Substitutions in a nanobody against a Bacteroides HNH endonuclease motif protein

The target, a Bacteroides protein containing an HNH endonuclease signature motif (possibly just one domain of it): MPVLILFCLKKFYRTAIIIFSKATLVQDGLRKDASGEYIHRDAYGKAEHPWGWEVDHIKPISEGGTNKLSNLRPLNIPANRGRNN

The starting binder, a 121-residue nanobody: EVQLVESGGGTVQPGGSLRLSCEVSGTFFTIRNMGWDRQAPGKQRELVATIAPNGYAFYADSVKGRFAISRDKDKNTVYLEMNNLKPEDTAVYYCDVTYRSLLTGRTSTSWGQGTQVTVSS

Structure prediction before any mutation:
Amino acid sequence: MPVLILFCLKKFYRTAIIIFSKATLVQDGLRKDASGEYIHRDAYGKAEHPWGWEVDHIKPISEGGTNKLSNLRPLNIPANRGRNN
Amino acid sequence: EVQLVESGGGTVQPGGSLRLSCEVSGTFFTIRNMGWDRQAPGKQRELVATIAPNGYAFYADSVKGRFAISRDKDKNTVYLEMNNLKPEDTAVYYCDVTYRSLLTGRTSTSWGQGTQVTVSS
């Protein structure tokens, strides 16, 4: 049980790092997402952080998009939520 | 339309200090990030520091501990205090501002005209 949970967390973390690295490099630890907003490597999922980011589907699942890495990108949470509404 | 006015550049000896400022003006936008890029001769422009609306700041490793960025919450003005300046800090420094247009909803970045900083003996 604990080992399986740790394995799943490590695989998820590796996937998030890969997705973060798709954004445009600005400085070590800081990138720009597809909309030109900053995202910080250490701020994954931190909605309160000004440079917090989440995984976004390039093609929404509701429109036939998939969960493959090729359809995933990092987006700034404050900016993304303002646009999706 | 966003307009940026930079000031505070100049020539100093190694170990000296300078303070840059950039005032942002215009209408129909919300400021997101304010910061400074620099470009030395023959080099690519690089981000030096940036500060978020809540005051959270990021620094390039090369200036960490020597430079301090701040913003005036009431005046849309960003400052860069540069201390212990080194010859490798010689560059044109550009104010950069990320903003959201209230008219289009789009995020954009604007840069100033730049101010020269020269560190030489």

The site includes target strand residues between Val26 and His40, the loop bearing His49, Pro50 and Trp51, and the region around helical Ala79. The binder meets it with its three CDR loops and some framework. Numbering runs sequentially along each chain and follows no antibody scheme.

All structures and binding effects here come from computation rather than measurement. Each step makes substitutions in the binder and is compared with the parent sequence, meaning the best design up to that point.

Q: Step 1 is Phe28→Ser + Ser101→Asp, in CDR1 and CDR3, where neither old residue steadily touches the target. Is this variant predicted to bind less well than the parent sequence?

A: No; better binding is predicted, and both substitutions are carried forward. Neither new residue makes steady contact either, so the interface does not explain the gain.

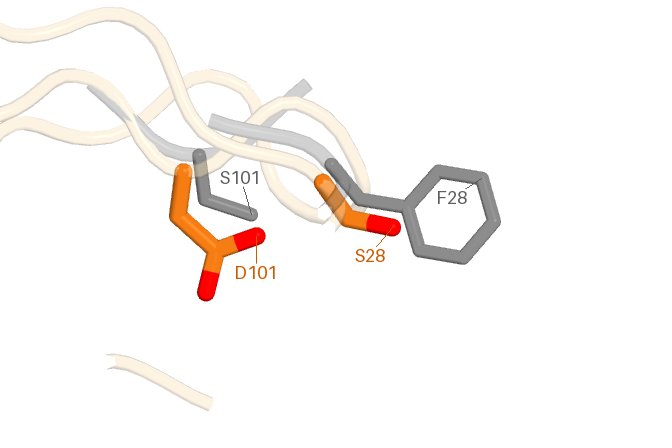
Phe28→Ser + Ser101→Asp, with no target residue near enough to draw; close-ups show old side chains in gray, new ones in orange and target residues in blue. In every panel, a dashed line is a polar contact in that particular model; the text goes by what most predictions agree on, which may be fewer bonds.

Q: Step 2 concerns CDR3 Thr98, which only grazes target Gly36. Statement: Thr98→Ile would impair predicted recognition of the target. True?

A: Not true; predicted recognition improves, and Ile98 joins the parent sequence. It rests against target Tyr38, whose ring probably suits a larger, nonpolar neighbour.

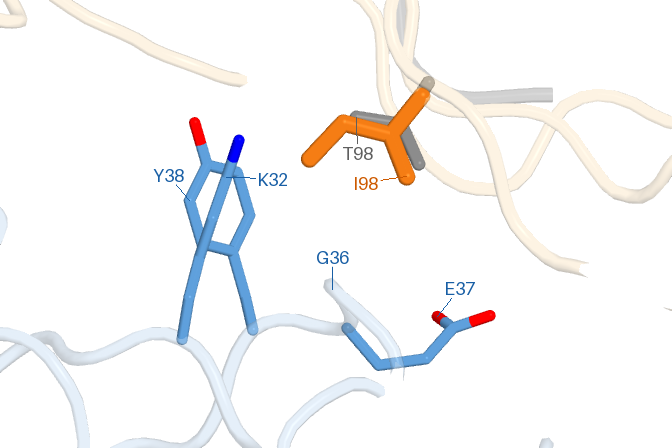
Thr98→Ile with target Gly36, Glu37 and Tyr38.

Q: In step 3, CDR2 Tyr56 lies against target His49, Pro50 and Trp51, and Ile98 against target Tyr38. How does Tyr56→Arg + Ile98→Asp affect the computed favourability of binding?

A: It goes down sharply, and the pair is dropped. Arg56 keeps the same partners, but Asp98 hardly reaches Tyr38. Binder Arg32 also leaves target Ala79, while binder Asn54 settles on Pro50. Charges may be ill suited to these ring surfaces, though either substitution could be responsible.

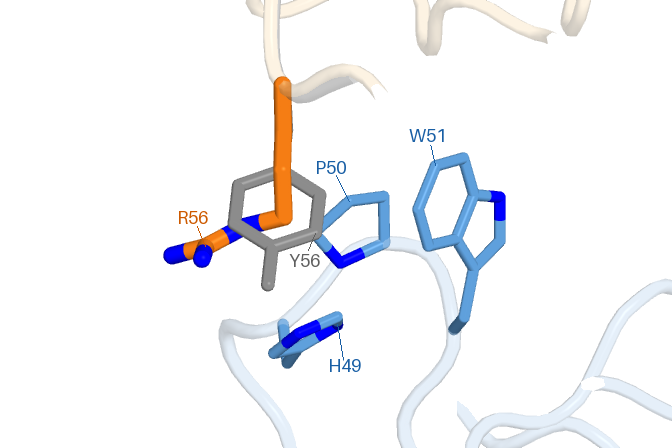
Tyr56→Arg with target His49, Pro50 and Trp51.

Q: Step 4 involves CDR3, where Thr107 packs against and hydrogen-bonds to target Glu37, and Thr109 hydrogen-bonds to target Lys32. Does Thr107→His + Thr109→Gln leave the target bound more firmly in the model?

A: No, about as firmly, so the parent sequence stands. Gln109 preserves the bond to Lys32, while His107 shifts to target Gly36 and Ala79. Binder Asn33 picks up a hydrogen bond to Glu37, which may offset the one lost.

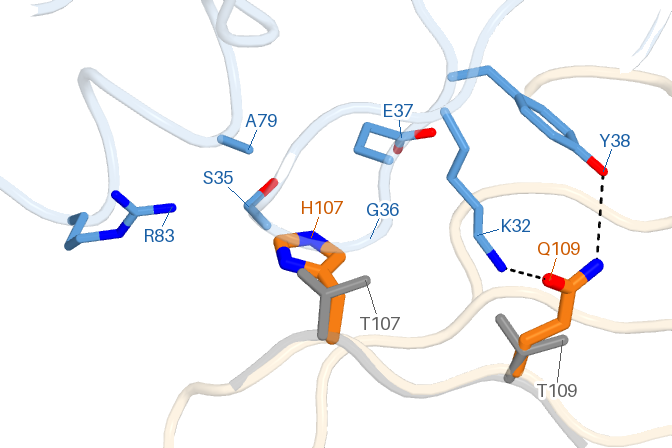
Thr107→His + Thr109→Gln with target Lys32, Gly36, Glu37 and Ala79.

Q: In step 5, CDR1 Arg32 forms a salt bridge with target Glu37 and touches target Ala79, while CDR2 Phe58 nestles among target Gln27, Leu30, His40 and Trp51. Which direction does predicted affinity move with Arg32→Tyr + Phe58→Asn?

A: Steeply downward, and neither is kept. No reliable bound structure emerges. The variant gives up both a positive charge and a well-surrounded ring, and either loss might be enough.

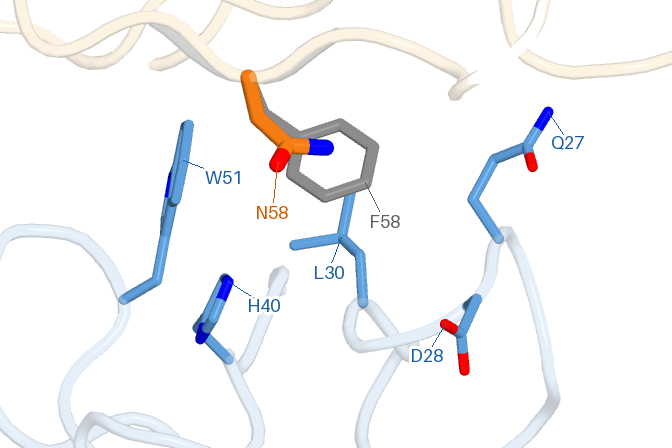
Phe58→Asn, laid onto the earlier design's pose, with target Gln27, Leu30, His40 and Trp51.

Q: Step 6 is Asn54→Ile, in CDR2, where the asparagine just brushes target Pro50. Quick check on predicted binding: gain, loss or wash?

A: A wash, and the parent sequence keeps Asn54. Ile54 does sit against Pro50, but that nonpolar contact apparently adds little by itself.

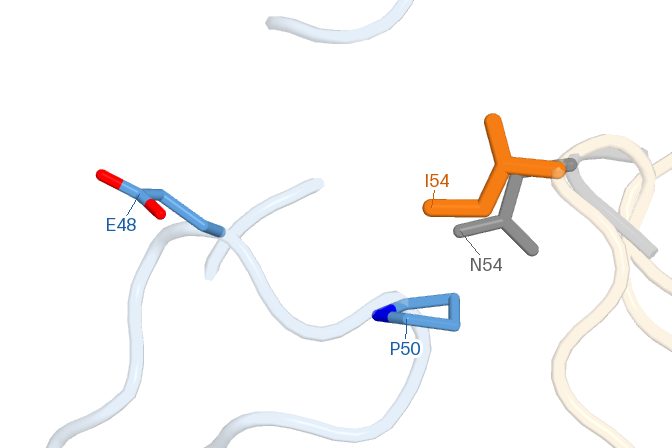
Asn54→Ile with target Glu48 and Pro50.

Q: Step 7 is Asn54→Ile + Ala57→Thr, both in CDR2, where the old residues skim target Pro50 and Trp51 respectively. Is weaker binding predicted than with the parent sequence?

A: No; better binding is predicted, and both are adopted. Ile54 packs against target Pro50 and Asn85, with a backbone-to-backbone hydrogen bond to the latter. Binder Arg32 gains hydrogen bonds to Asn85 and to the backbone of target Arg83. Since Ile54 alone made little difference, Thr57 seems to matter, at least in this pairing. It still only skims Trp51, so its effect may be indirect, perhaps on loop shape.

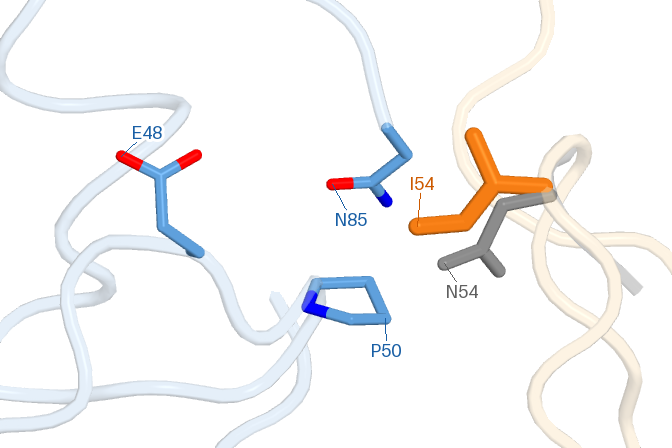
Asn54→Ile with target Glu48, Pro50 and Asn85.

Q: Step 8 concerns binder Arg32, which now reaches target Glu37, Ala79, Arg83 and Asn85. Statement: Arg32→Val would impair predicted recognition. True?

A: True; predicted recognition is severely impaired, and Arg32 stays. The model finds no convincing way to dock the variant. Short, uncharged valine can supply neither the salt bridge nor the side-chain hydrogen bonds, which likely explains the loss.

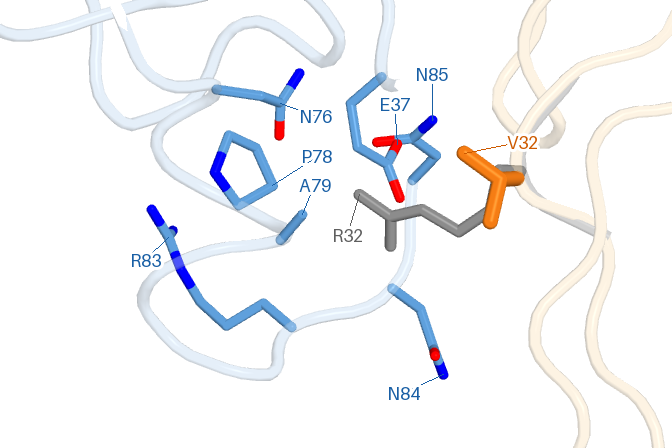
Arg32→Val, laid onto the earlier design's pose, with target Glu37, Ala79, Arg83 and Asn85.

Q: In step 9, binder Arg32 has those same partners, and Ile54 contacts target Pro50 and Asn85. What does Arg32→Asp + Ile54→Met do to the computed favourability of binding?

A: It falls a long way, and both are discarded. Asp32 puts a negative charge beside target Glu37, Met54 finds no steady partner, and binder Pro53 loses Asn85. Repulsion in place of a salt bridge is a plausible cause, though Met54 may contribute.

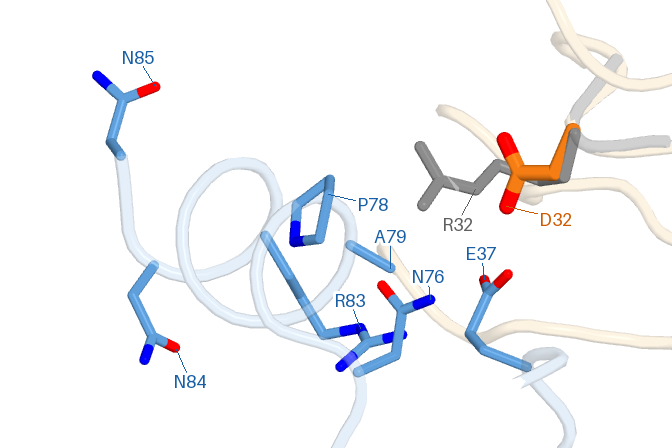
Arg32→Asp with target Glu37, Ala79, Arg83 and Asn85.

Q: In step 10, CDR2 Pro53 rests on target Asn85, and Tyr56 on target His49, Pro50 and Trp51. Is Pro53→Trp + Tyr56→Lys expected to hold the target more firmly than the parent sequence does?

A: No, less firmly, so the pair is set aside. Lys56 retains tyrosine's partners, but Trp53 makes no steady contact, and binder Arg32 lets go of target Ala79 and Asn85. Losing proline's rigidity or tyrosine's ring could account for it.

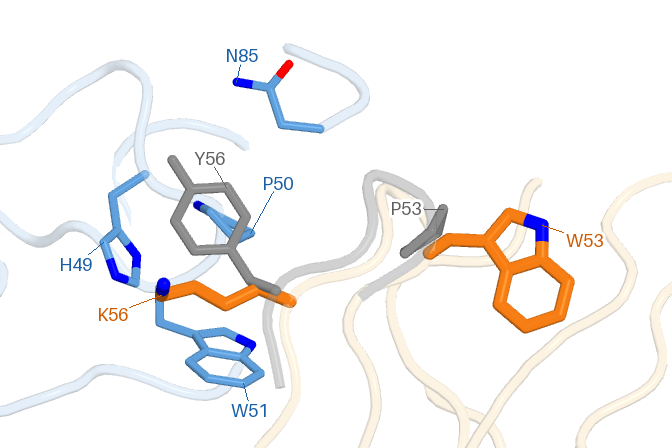
Pro53→Trp + Tyr56→Lys with target His49, Pro50, Trp51 and Asn85.

Q: Step 11 returns to CDR3 Thr107, which hydrogen-bonds to target Glu37. Which way does predicted affinity move with Thr107→Glu?

A: Far downward, with no trustworthy complex, and Thr107 remains. The His107 variant lost this hydrogen bond at little cost, so the likelier trouble is a negative charge next to Glu37.

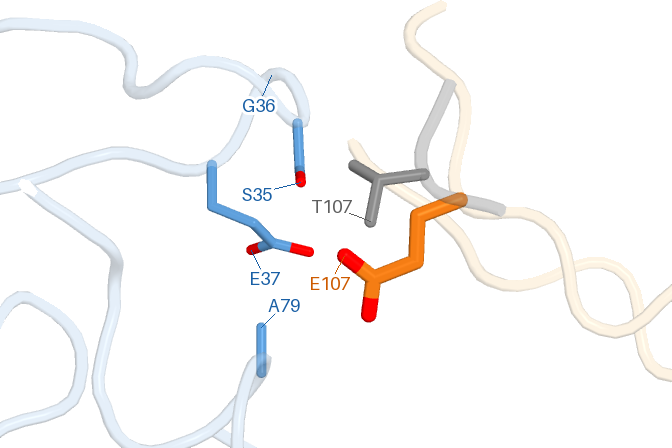
Thr107→Glu, laid onto the earlier design's pose, with target Gly36, Glu37 and Ala79.

Q: Step 12 is Ala52→Trp + Thr107→Asn. CDR2 Ala52 fits against target Pro50 and Trp51, and Thr107 against target Glu37. In the prediction, is it a gain, loss or wash?

A: A large loss, and neither goes forward. The binder's placement becomes uncertain. Tryptophan may not fit where a methyl group sat, but Asn107 is not tested separately.

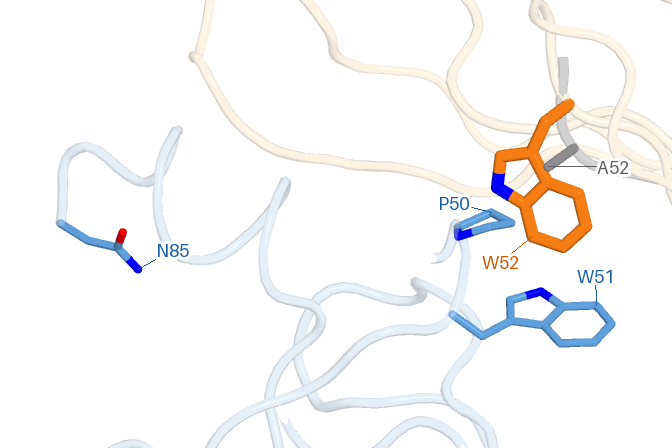
Ala52→Trp with target Pro50, Trp51 and Asn85.

Q: Step 13 is Tyr56→Arg + Phe58→Leu. These CDR2 rings flank target Trp51, with Tyr56 also meeting His49 and Pro50, and Phe58 meeting Gln27, Leu30 and His40. Is poorer binding expected?

A: Yes, much weaker binding is predicted, and both rings stay. No dependable pose is found. Flat aromatic faces probably suit this patch, although the cost cannot be divided between the positions.

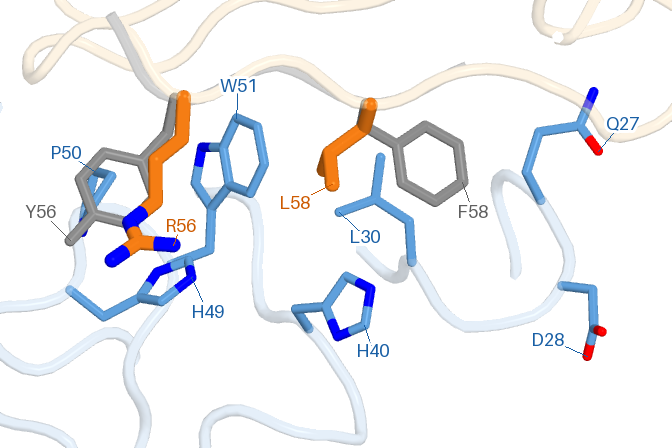
Tyr56→Arg + Phe58→Leu, laid onto the earlier design's pose, with target Leu30, His40, Pro50 and Trp51.

Q: Step 14 concerns CDR3 Asp96, which makes only glancing contact with target Tyr38. Statement: Asp96→Thr would impair modelled recognition. True?

A: True; modelled recognition is impaired, and Asp96 is retained. Thr96 has no steady target contact. Binder Thr107 gains contact with target Gly36, but binder Arg32 loses its hydrogen bonds to target Arg83 and Asn85. The aspartate may help arrange the binder's own loops.

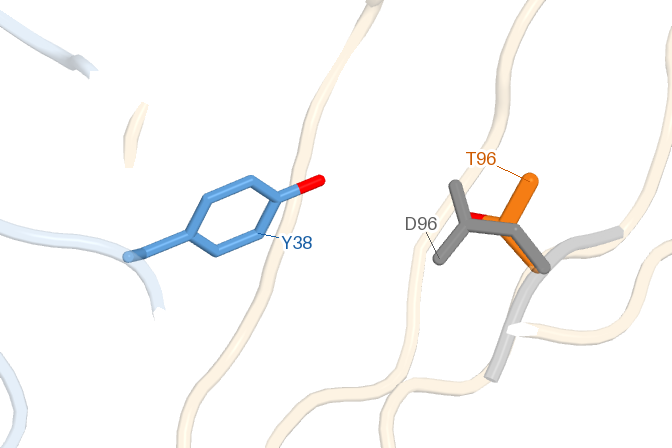
Asp96→Thr with target Tyr38.

Q: In step 15, Phe58 sits among target Gln27, Leu30, His40 and Trp51, and CDR3 Arg100 lightly touches target Ala79 and Gly82. How does the computed favourability of binding respond to Phe58→Trp + Arg100→Ser?

A: It drops greatly, and the parent sequence is unchanged. Trp58 loses His40, Ser100 only grazes target Glu37, and binder Arg32 loses its bonds to target Arg83 and Asn85. The bigger ring may fit poorly, or Arg100 may matter more than its contacts suggest.

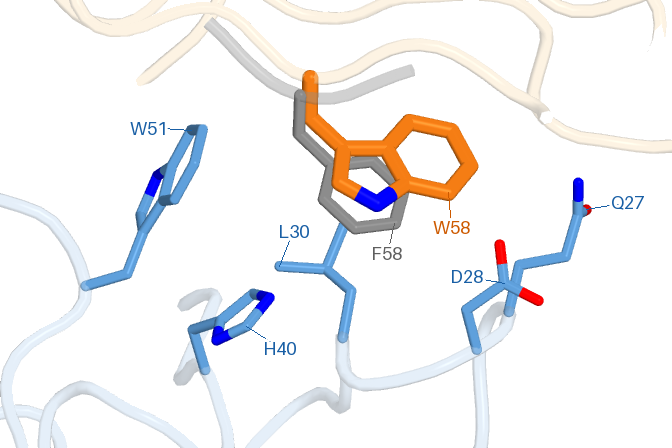
Phe58→Trp with target Gln27, Leu30, His40 and Trp51.

Q: Step 16 revisits CDR3 Thr109, which hydrogen-bonds to target Lys32. Is Thr109→Trp predicted to grip the target more firmly?

A: No, far less firmly, and it is rejected. The model cannot place the binder with confidence. Threonine and glutamine both offer the lysine an oxygen to bond with, whereas tryptophan's side chain has none and is much bulkier.

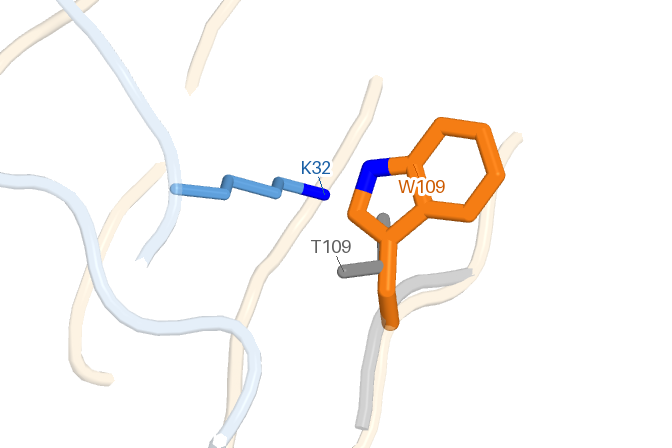
Thr109→Trp, laid onto the earlier design's pose, with target Lys32.

Q: In step 17, CDR1 Asn33 touches target Tyr38 and hydrogen-bonds to target Trp51, while CDR2 Thr50 packs against both. Where does predicted affinity go with Asn33→Met + Thr50→Met?

A: Sharply downward, without a credible pose, and both are left behind. The longer side chains may crowd these rings, and methionine is a poor hydrogen-bonding substitute for asparagine.

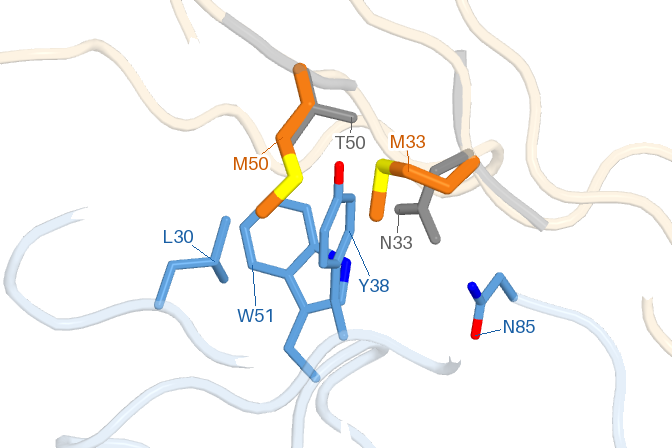
Asn33→Met + Thr50→Met, laid onto the earlier design's pose, with target Leu30, Tyr38 and Trp51.

Q: Step 18 is Asn33→Leu, at that same contact with target Tyr38 and Trp51. For predicted binding: gain, loss or wash?

A: A heavy loss, with no well-defined complex, so Asn33 stays. Leucine is close to asparagine in size but nonpolar, which points to the hydrogen bond with Trp51 as important.

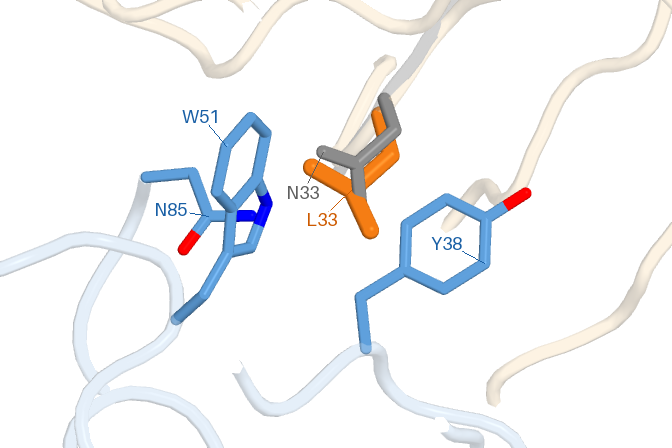
Asn33→Leu, laid onto the earlier design's pose, with target Tyr38, Trp51 and Asn85.

The best design overall comes from step 7 and carries Phe28→Ser + Asn54→Ile + Ala57→Thr + Thr98→Ile + Ser101→Asp. It is predicted to bind far better than the starting binder, with a confidently modelled interface.

Its sequence: EVQLVESGGGTVQPGGSLRLSCEVSGTSFTIRNMGWDRQAPGKQRELVATIAPIGYTFYADSVKGRFAISRDKDKNTVYLEMNNLKPEDTAVYYCDVIYRDLLTGRTSTSWGQGTQVTVSS

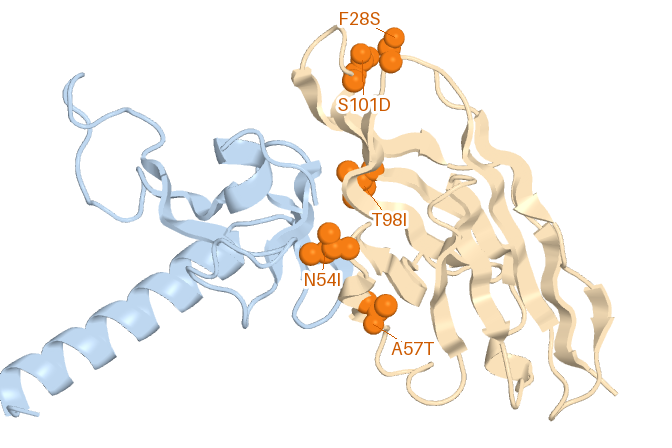
The whole final complex, with the target pale blue, the binder pale orange and side chains that differ from the start as orange spheres.

Against this target, the predictions favour a long, positive side chain at binder position 32, where arginine links target Glu37 to Arg83 and Asn85. They favour hydrogen-bonding asparagine at binder position 33 for target Trp51, and nonpolar isoleucine at 98 for target Tyr38. Binder position 109 appears to need a polar partner for target Lys32.

In CDR2, the favoured arrangement surrounds target Trp51 with small Thr50 and Ala52 and aromatic Tyr56 and Phe58, though these are only ever changed alongside another position. Binder Ile54 helps when accompanied by Thr57, and Asp96 is worth keeping despite its slight contact.

The predictions argue against acidic residues facing target Glu37, nonpolar replacements at binder positions 32 and 33, and bulky tryptophan at 109, and less conclusively against tryptophan at 52, 53 or 58.